Q: A helical leucine on the bacterial flagellar assembly factor FliW offers a nanobody both a greasy side chain and a backbone to hydrogen-bond with. How does the starting design meet it?

The target, FliW: MSGNVRTVSTTRFGLLEVGDDAMVRFPKGIPAFEDHTEWAFVGEDDSPVKWLQSLKDGDVALPVCPPHLILPSYQAKLTADDLKIIEASSEDELGIMVVLTIPGNVAEMTANLRAPLIFNYIKQLGCQVILSNEEYSVRHRVFAPGVPEASPCGGGEGS

The starting nanobody: QVQLQESGGGLVQAGGSLRLSCTTSGFTLSNNVMSWFRQAPGEEREFVGAIAAIGGGTDYADSVKGRFTISRDNAKNTFYLQMNSLKTEDTAVYYCAKFEFRWEGNFYKLYIYWGQGTQVTVSS

Here is the predicted structure of the unmutated complex.
């Protein structure tokens, strides 16, 4: 079966070959990239962080991960208008990812929990949704060393 | 091969405390979402709390917030639930769970590995 394969020169991944099944369309784009409607997921299968690579601009790729890896109780309440953009039906399998900001000091990494990316994997459509939940931050600190942890990690004590 | 084994359950009076343990093998404890769930007779399995895979933050159901504490000891491959100020409605079988997000072609699929469960009974 000769599937369509696109080749994109990218800054992060070099020459990237993308098959039809790896592509995701954002009919309204993503804020700041409204005219970028075609994207692809890139990354190693075992990595929880994937890159959403723009197929329009090889310099644009967004690091994303499932928000539950950062905040296990995370819930996105979607509206009917949100679901219409991705043509969701009751039989479709939907996914959720959040965009990460990864600065030079990785300890300062943040996640945009207020505006997740919602995917209809069956129809290969995506959109970014702004949640009404005021408690979710656009700059949620992934590593919060100043916030008391409910459980200390490991047996080692800091000296 | 992922294995999860809960222990530490038992009978305790209301207002008391109990510590559950989940001994794990077959994966790196610090790299995974680990969670506690519970199930009372005739009820659906209920989320109790979890520790995040990234950042290590903890998260709890409203019904247990402030009373229950999740921790892990990566060197011992053990995941804990400290339960304080127990109430009769906390009576349930408690399950340790590992959440695994697998990339399958063009989407993430969630797989949950469950332990065998340990009974907690809170008497009035």
């Amino acid at each position: 079966m000769s599937g369509n394969v696109r080749t994109v020169s990218t800054t992060r991944f070099g020459l990237l070959e993308v098959g039809d099944d790896a592509m995701v369309r954002f009919p309204k784009g993503i804020p700041a990239f409204e005219d970028h409607t075609e994207w692809a997921f890139v990354g190693e299968d075992d990595s929880p962080v994937k890159w959403l690579q723009s197929l329009k601009d090889g310099d644009v790729a967004l690091p994303v991960c499932p928000p539950h890896l950062i905040l296990p109780s995370y819930q996105a309440k979607l509206t009917a208008d949100d679901l219409k953009i991705i043509e969701a039906s009751s039989e479709d399998e939907l996914g959720i990812m959040v965009v990460l900001t990864i600065p030079g000091n990785v300890a300062e990494m943040t996640a945009n929990l207020r505006a997740p990316l919602i995917f209809n994997y069956i129809k290969q459509l995506g959109c970014q949704v702004i949640l009404s939940n005021e408690e979710y931050s656009v700059r949620h600190r992934v590593f919060a060393p100043g916030v008391p942890e409910a459980s200390p990690c490991g047996g080692g004590e800091g000296s | 091969q992922v294995q999860l084994q809960e222990s530490g359950g038992g009978l305790v009076q209301a207002g008391g405390s109990l510590r559950l343990s989940c001994t794990t093998s077959g994966f790196t404890l610090s790299n995974n979402v680990m969670s506690w769930f519970r199930q009372a007779p005739g009820e659906e399995r209920e989320f109790v709390g979890a520790i995040a895979a990234i950042g290590g933050g903890t998260d709890y159901a409203d019904s247990v917030k402030g009373r229950f504490t999740i921790s892990r000891d990566n060197a011992k491959n053990t995941f804990y639930l400290q339960m304080n100020s127990l109430k009769t409605e906390d009576t349930a079988v408690y399950y340790c769970a590992k959440f695994e997000f697998r990339w399958e072609g063009n989407f993430y699929k969630l797989y949950i590995y469950w332990g065998q469960g340990t009974q907690v009974t809170v008497s009035s």

A: All structures and outcomes here come from computation, and none has been measured. Numbering is sequential along each chain. That leucine is target L69, which hydrogen-bonds backbone to backbone with A53 and I54 in the nanobody's CDR2 loop. Binder V33, A50 and A52 gather around target P72, while the CDR3 loop reaches across target F41, K50, P66 and M97.

Q: Binder D59, in CDR2, touches target L71 and hydrogen-bonds to the side chain and backbone of target S73. What does D59→Y do?

A: Predicted affinity falls, and the mutant has no reliable pose. A bulky ring probably cannot reproduce the small carboxylate's hydrogen bonds. The starting design remains the current lead.

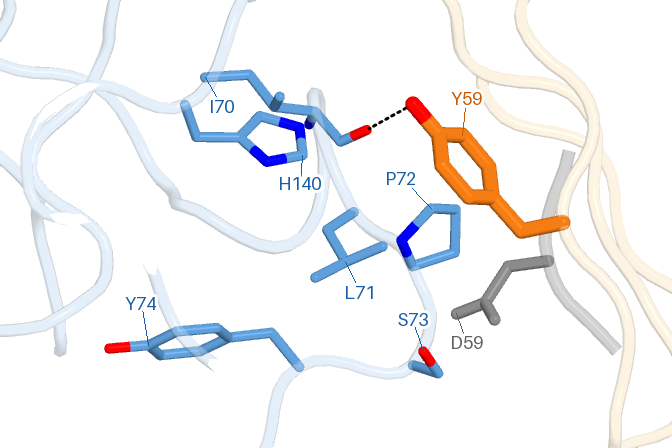
D59→Y, with the old side chain gray, the new one orange, and target residues including L71, P72 and S73 blue. The close-ups each come from a single predicted structure, whose polar contacts are dashed; only those that persist from model to model count as bonds in the text.

Q: Besides its backbone bond, binder I54 rests against target L69, I70 and V142. What about I54→N?

A: It underperforms badly in silico, with no dependable placement. The likely cost is putting a polar amide among hydrophobic side chains.

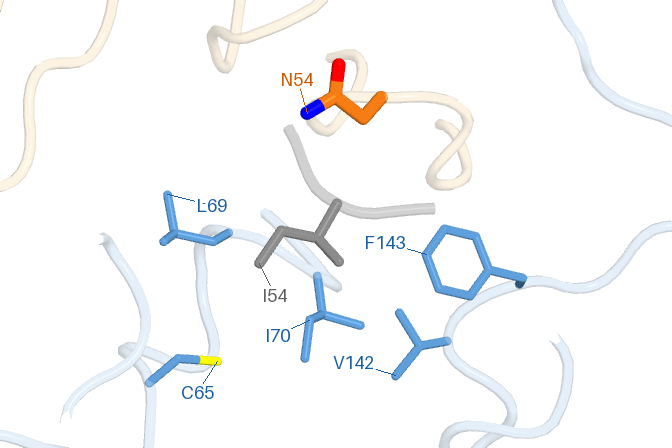
I54→N, overlaid on the earlier pose, with target L69, I70 and V142.

Q: In CDR3, binder F107 leans on target Y121, while I112 has no steady partner. How do F107→S and I112→V fare together?

A: Computed binding goes up, and this mutant becomes the current lead. Serine still touches target Y121, valine has no steady contact either, and the pose shifts. The ring at 107 seems dispensable, but the contacts do not explain the gain, and neither substitution can claim it alone.

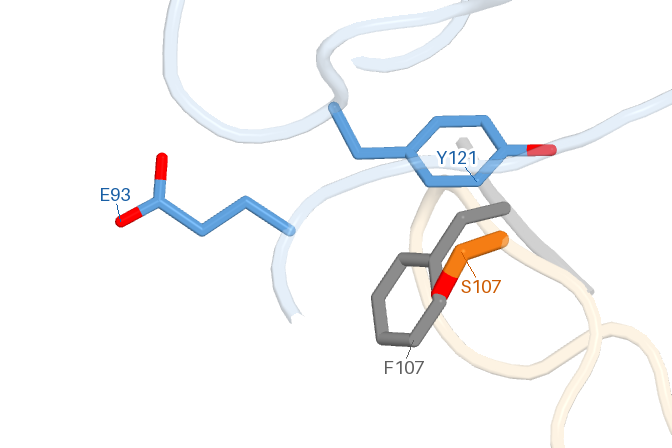
F107→S beside target E93 and Y121.

Q: Also in CDR3, W103 lies against target F41, K50 and M97. Binder Y108 touches target K50, P66 and M97 and hydrogen-bonds to the backbone of S47 and P48. What of W103→F with Y108→W?

A: The pair is predicted to weaken binding greatly, and no clear pose emerges. Shrinking one ring while enlarging the other may spoil their shared fit around target K50 and M97.

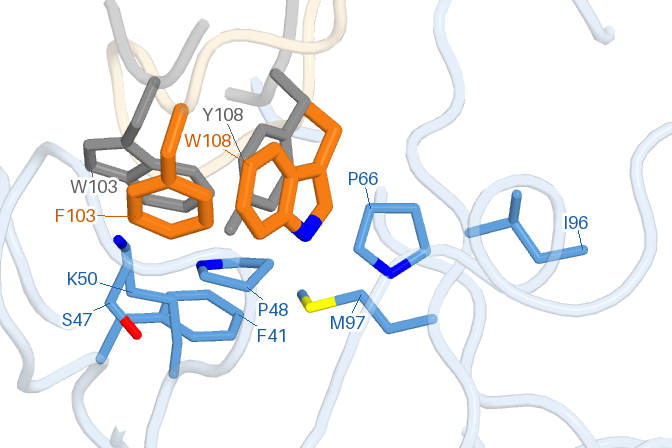
W103→F and Y108→W with target F41, K50, P66 and M97.

Q: In CDR2, A52 sits against target I70 and P72, and binder G55 grazes target V142 and F143. What happens with A52→I and G55→D?

A: Predicted affinity falls sharply, leaving no trustworthy pose. Isoleucine may crowd a snug spot, or aspartate may bring unwelcome charge to a hydrophobic edge; their effects cannot be separated.

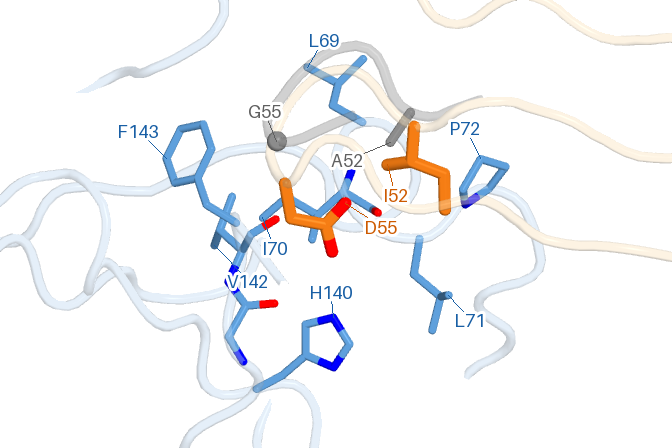
A52→I and G55→D, overlaid on the earlier pose, with target I70, P72, V142 and F143.

Q: And Y108→F alone, at the tyrosine that bonds to the backbone of target S47 and P48?

A: This mutant is expected to be a much weaker binder, and its placement is uncertain. Only the hydroxyl is removed, so this version of the loop may rely on its hydrogen bonds.

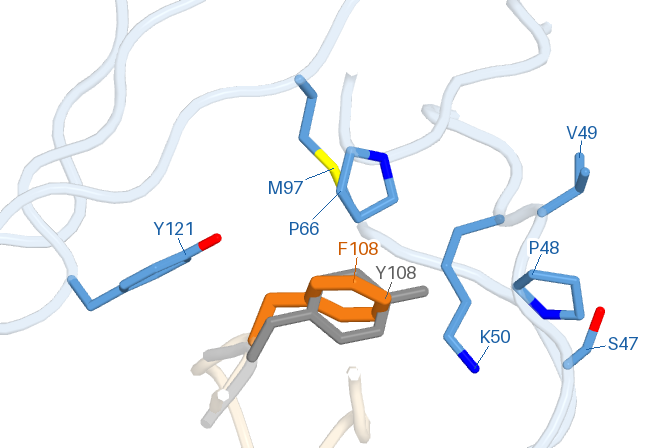
Y108→F near target S47, P48, K50 and P66.

Q: What about W103→F alone, where the tryptophan covers target F41, K50 and M97?

A: Computed binding goes down steeply, without a settled pose. The smaller ring probably cannot span the surface that tryptophan does.

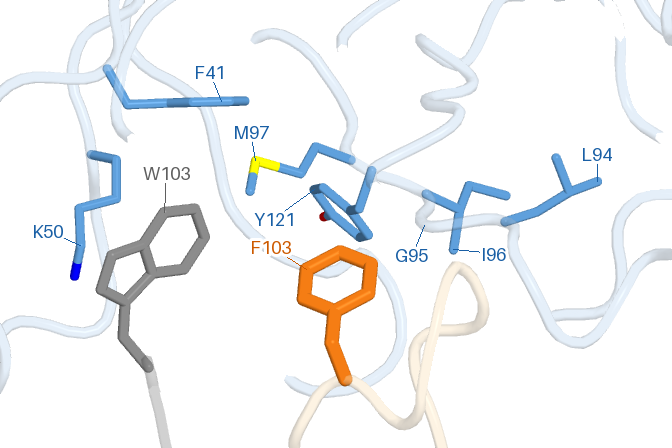
W103→F, overlaid on the earlier pose, with target F41, K50 and M97.

Q: Binder N106, in CDR3, only brushes target D21 and Y121. How does N106→T do?

A: It underperforms by a wide margin in silico and cannot be placed reliably. Such light contacts do not explain that. Threonine branches close to the backbone and perhaps resists the shape the loop needs.

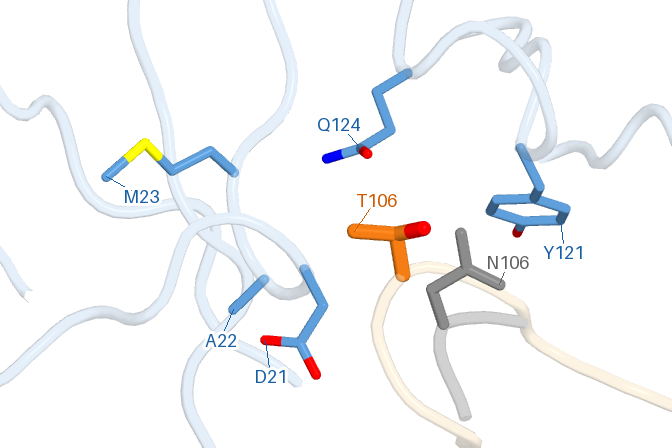
N106→T near target D21, Y121 and Q124.

Q: Suppose that same asparagine takes N106→G, along with L110→E at a CDR3 position with no steady target contact?

A: Predicted affinity rises, and both substitutions enter the current lead. Glycine just skims target Y121, and glutamate finds no steady partner. However, the pose shifts and binder S107 gains a hydrogen bond to target E93. Glycine's flexibility may let the loop settle differently, though L110→E could also contribute.

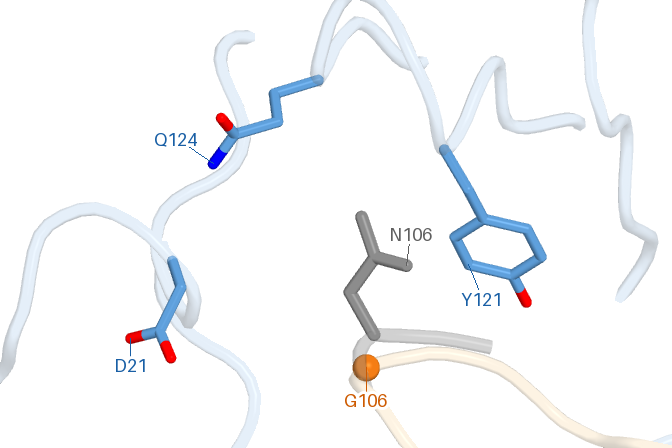
N106→G near target D21, Y121 and Q124.

Q: In CDR2, I51 scarcely reaches target P72, while binder D59 still touches target L71 and bonds to S73. What comes of I51→V with D59→I?

A: They are predicted to weaken binding severely, with no convincing pose. Isoleucine's side chain cannot hydrogen-bond to target S73, a plausible cause, although the valine's share is unknown.

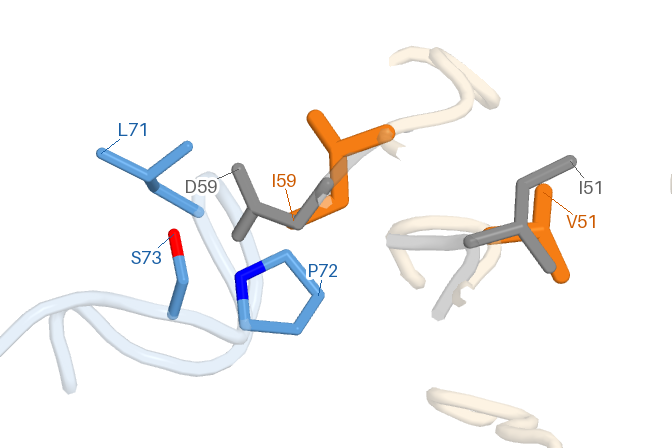
D59→I and I51→V with target L71, P72 and S73.

Q: In the current lead, Y108 touches target K50, P66 and M97 and bonds to the backbone of P48, but no longer S47. What does Y108→F do here?

A: It outperforms the current lead in silico and takes its place. Phenylalanine nestles against target P48, K50, P66 and M97. The substitution that was so costly before now helps, and the backgrounds differ only by N106→G and L110→E. Presumably the shifted loop depends less on the hydroxyl and suits a plain ring.

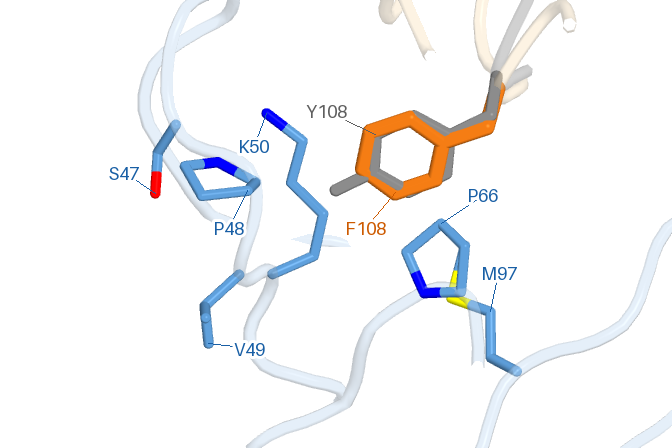
Y108→F among target P48, K50, P66 and M97.

Q: Binder F101, in CDR3, lies on target P66, H68 and L69. What about F101→L?

A: Computed binding goes far down, and the pose is unresolved. Leucine is still hydrophobic, which suggests that this surface favors the breadth of a flat ring.

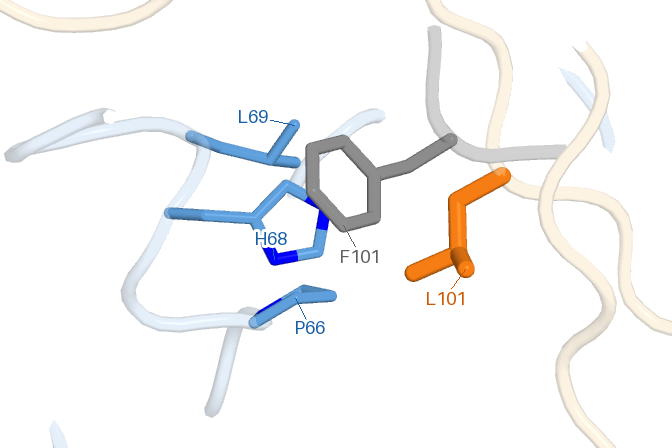
F101→L against target P66, H68 and L69.

Q: What if that ring takes F101→Y, together with S107→R, where the serine bonds to target E93 and touches Y121?

A: This mutant is expected to be a stronger binder and becomes the current lead. Tyrosine keeps target H68 and L69 but leaves P66. Arginine lies along target E93 and Y121 and forms a salt bridge with E93, while binder K109 loses its own bridge to that glutamate. The pose shifts, and binder D59 gains packing against target P72 and S73. The new charge pairing may help, but neither substitution is isolated.

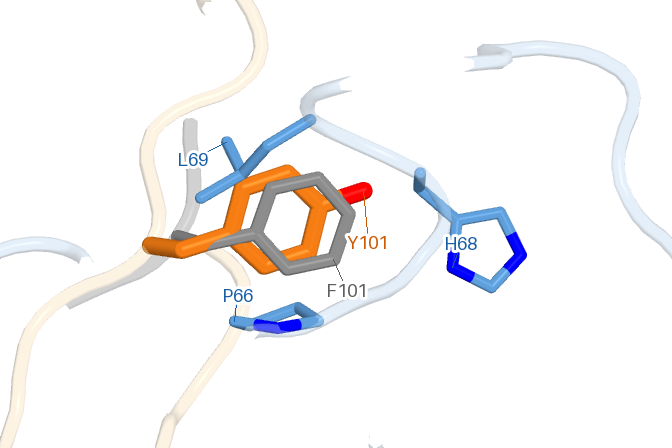
F101→Y with target P66, H68 and L69.

Q: Binder G55 lightly touches target V142 and F143, and binder F108 covers target P48, K50, P66 and M97. How do G55→E and F108→P fare?

A: Predicted affinity falls a long way, and no credible pose remains. Proline removes the aromatic ring and constrains the backbone, while glutamate brings charge near hydrophobic residues. Either could be responsible.

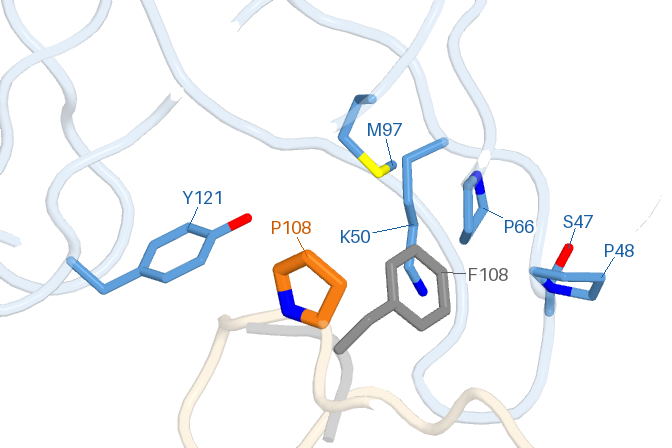
F108→P with target P48, K50, P66 and M97.

Q: Binder D59 holds target P72 and S73, and binder W103 now meets target D45 as well as F41, K50 and M97. What about D59→W with W103→N?

A: The mutant underperforms heavily in silico, with no well-defined placement. It probably disturbs both a polar anchor and a broad packing surface.

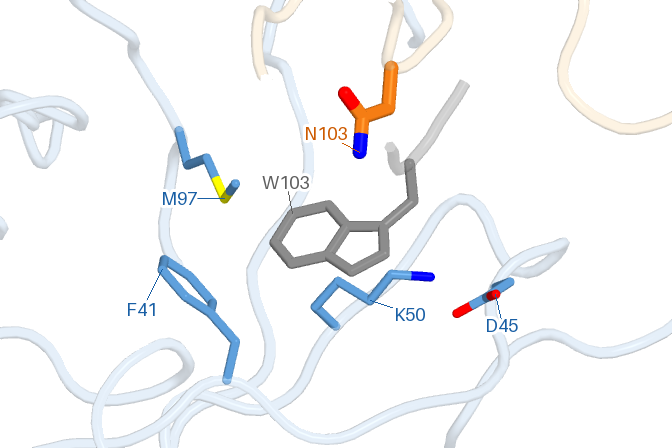
W103→N, overlaid on the earlier pose, with target F41, D45, K50 and M97.

Q: What does F108→N do, replacing the ring that rests on target P48, K50, P66 and M97?

A: It is predicted to weaken binding. Asparagine keeps only target P66, and binder D59 loses its contact with target P72. The small polar side chain seems unable to fill the ring's space.

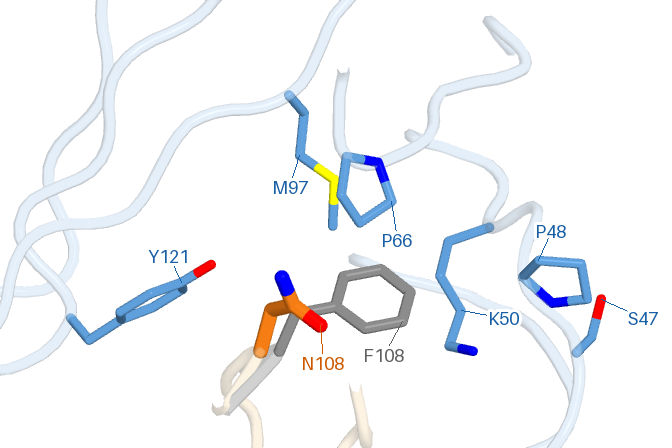
F108→N with target P48, K50, P66 and M97.

Q: Binder N31, in CDR1, has no steady contact, whereas W103 spans target F41, D45, K50 and M97. How about N31→F with W103→Y?

A: Computed binding goes down. The new phenylalanine reaches target P48, and binder framework residue F47 picks up target P72. But tyrosine retains only target K50, and binder D59 loses its packing against target S73. The added contacts apparently fail to offset those lost.

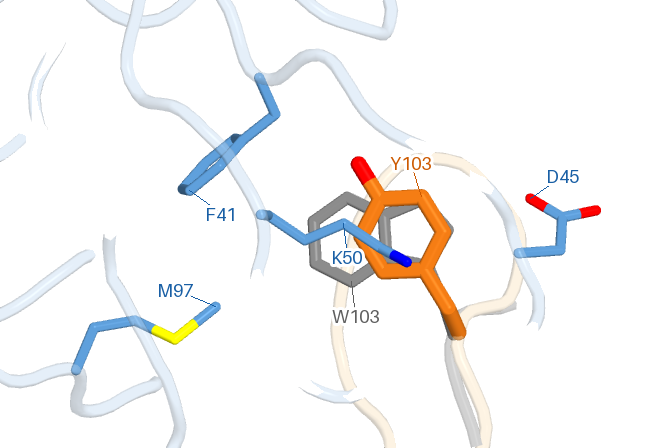
W103→Y with target F41, D45, K50 and M97.

Q: Binder I54 sits among target P48, L69 and V142 and keeps its backbone bond to L69. What happens with I54→L plus W103→E, at the tryptophan lying across target F41, D45, K50 and M97?

A: This mutant is expected to be a far weaker binder, and it finds no reliable pose. Glutamate removes the broad ring and may put a negative charge near target D45, which could account for the drop. Leucine stays hydrophobic but branches differently from isoleucine, and its own effect is unknown.

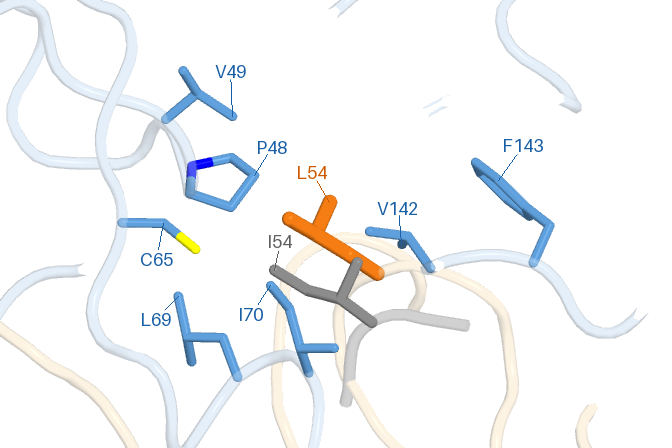
I54→L with target P48, L69, I70 and V142.

Q: Which design comes out best overall?

A: The one carrying F101→Y, N106→G, F107→R (by way of serine), Y108→F, L110→E and I112→V. It is expected to be a much stronger binder than the starting design, and its interface is modelled with confidence.

Its sequence: QVQLQESGGGLVQAGGSLRLSCTTSGFTLSNNVMSWFRQAPGEEREFVGAIAAIGGGTDYADSVKGRFTISRDNAKNTFYLQMNSLKTEDTAVYYCAKFEYRWEGGRFKEYVYWGQGTQVTVSS

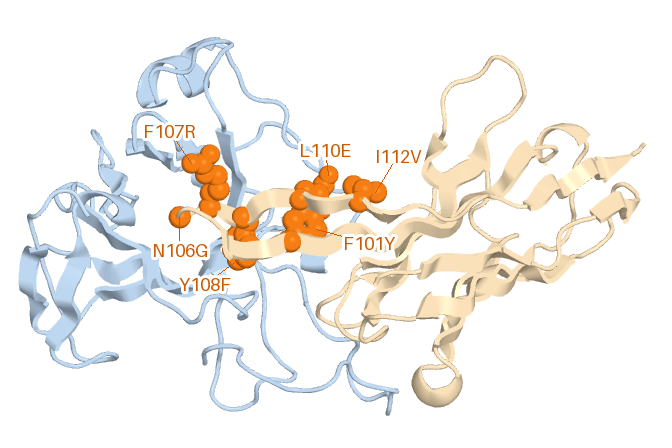
The whole final complex, with FliW pale blue, the nanobody pale orange, and side chains that differ from the start as orange spheres.

Q: So what does FliW want from a binder?

A: Around target L69 to S73, the predictions favor keeping binder V33 and the small alanines at 50, 52 and 53, isoleucine at 54 for hydrophobic packing beside the backbone bonds to target L69, and aspartate at 59 to hydrogen-bond with target S73.

In CDR3 they favor an aromatic ring at 101 against target H68 and L69, tryptophan at 103 across target F41, K50 and M97, and phenylalanine at 108 beside target P48 and P66. That phenylalanine is favored only once binder G106 and E110 are present, so a substitution's value can depend on the rest of its loop. Arginine at 107, paired with target E93, belongs to the best combination, though its separate worth is unknown.

They disfavor asparagine at binder 54 or 108, leucine at 101, smaller side chains at 103, threonine at 106, and bulky or hydrophobic replacements at 59. Acidic residues at 55 also look risky, but appear only alongside other substitutions.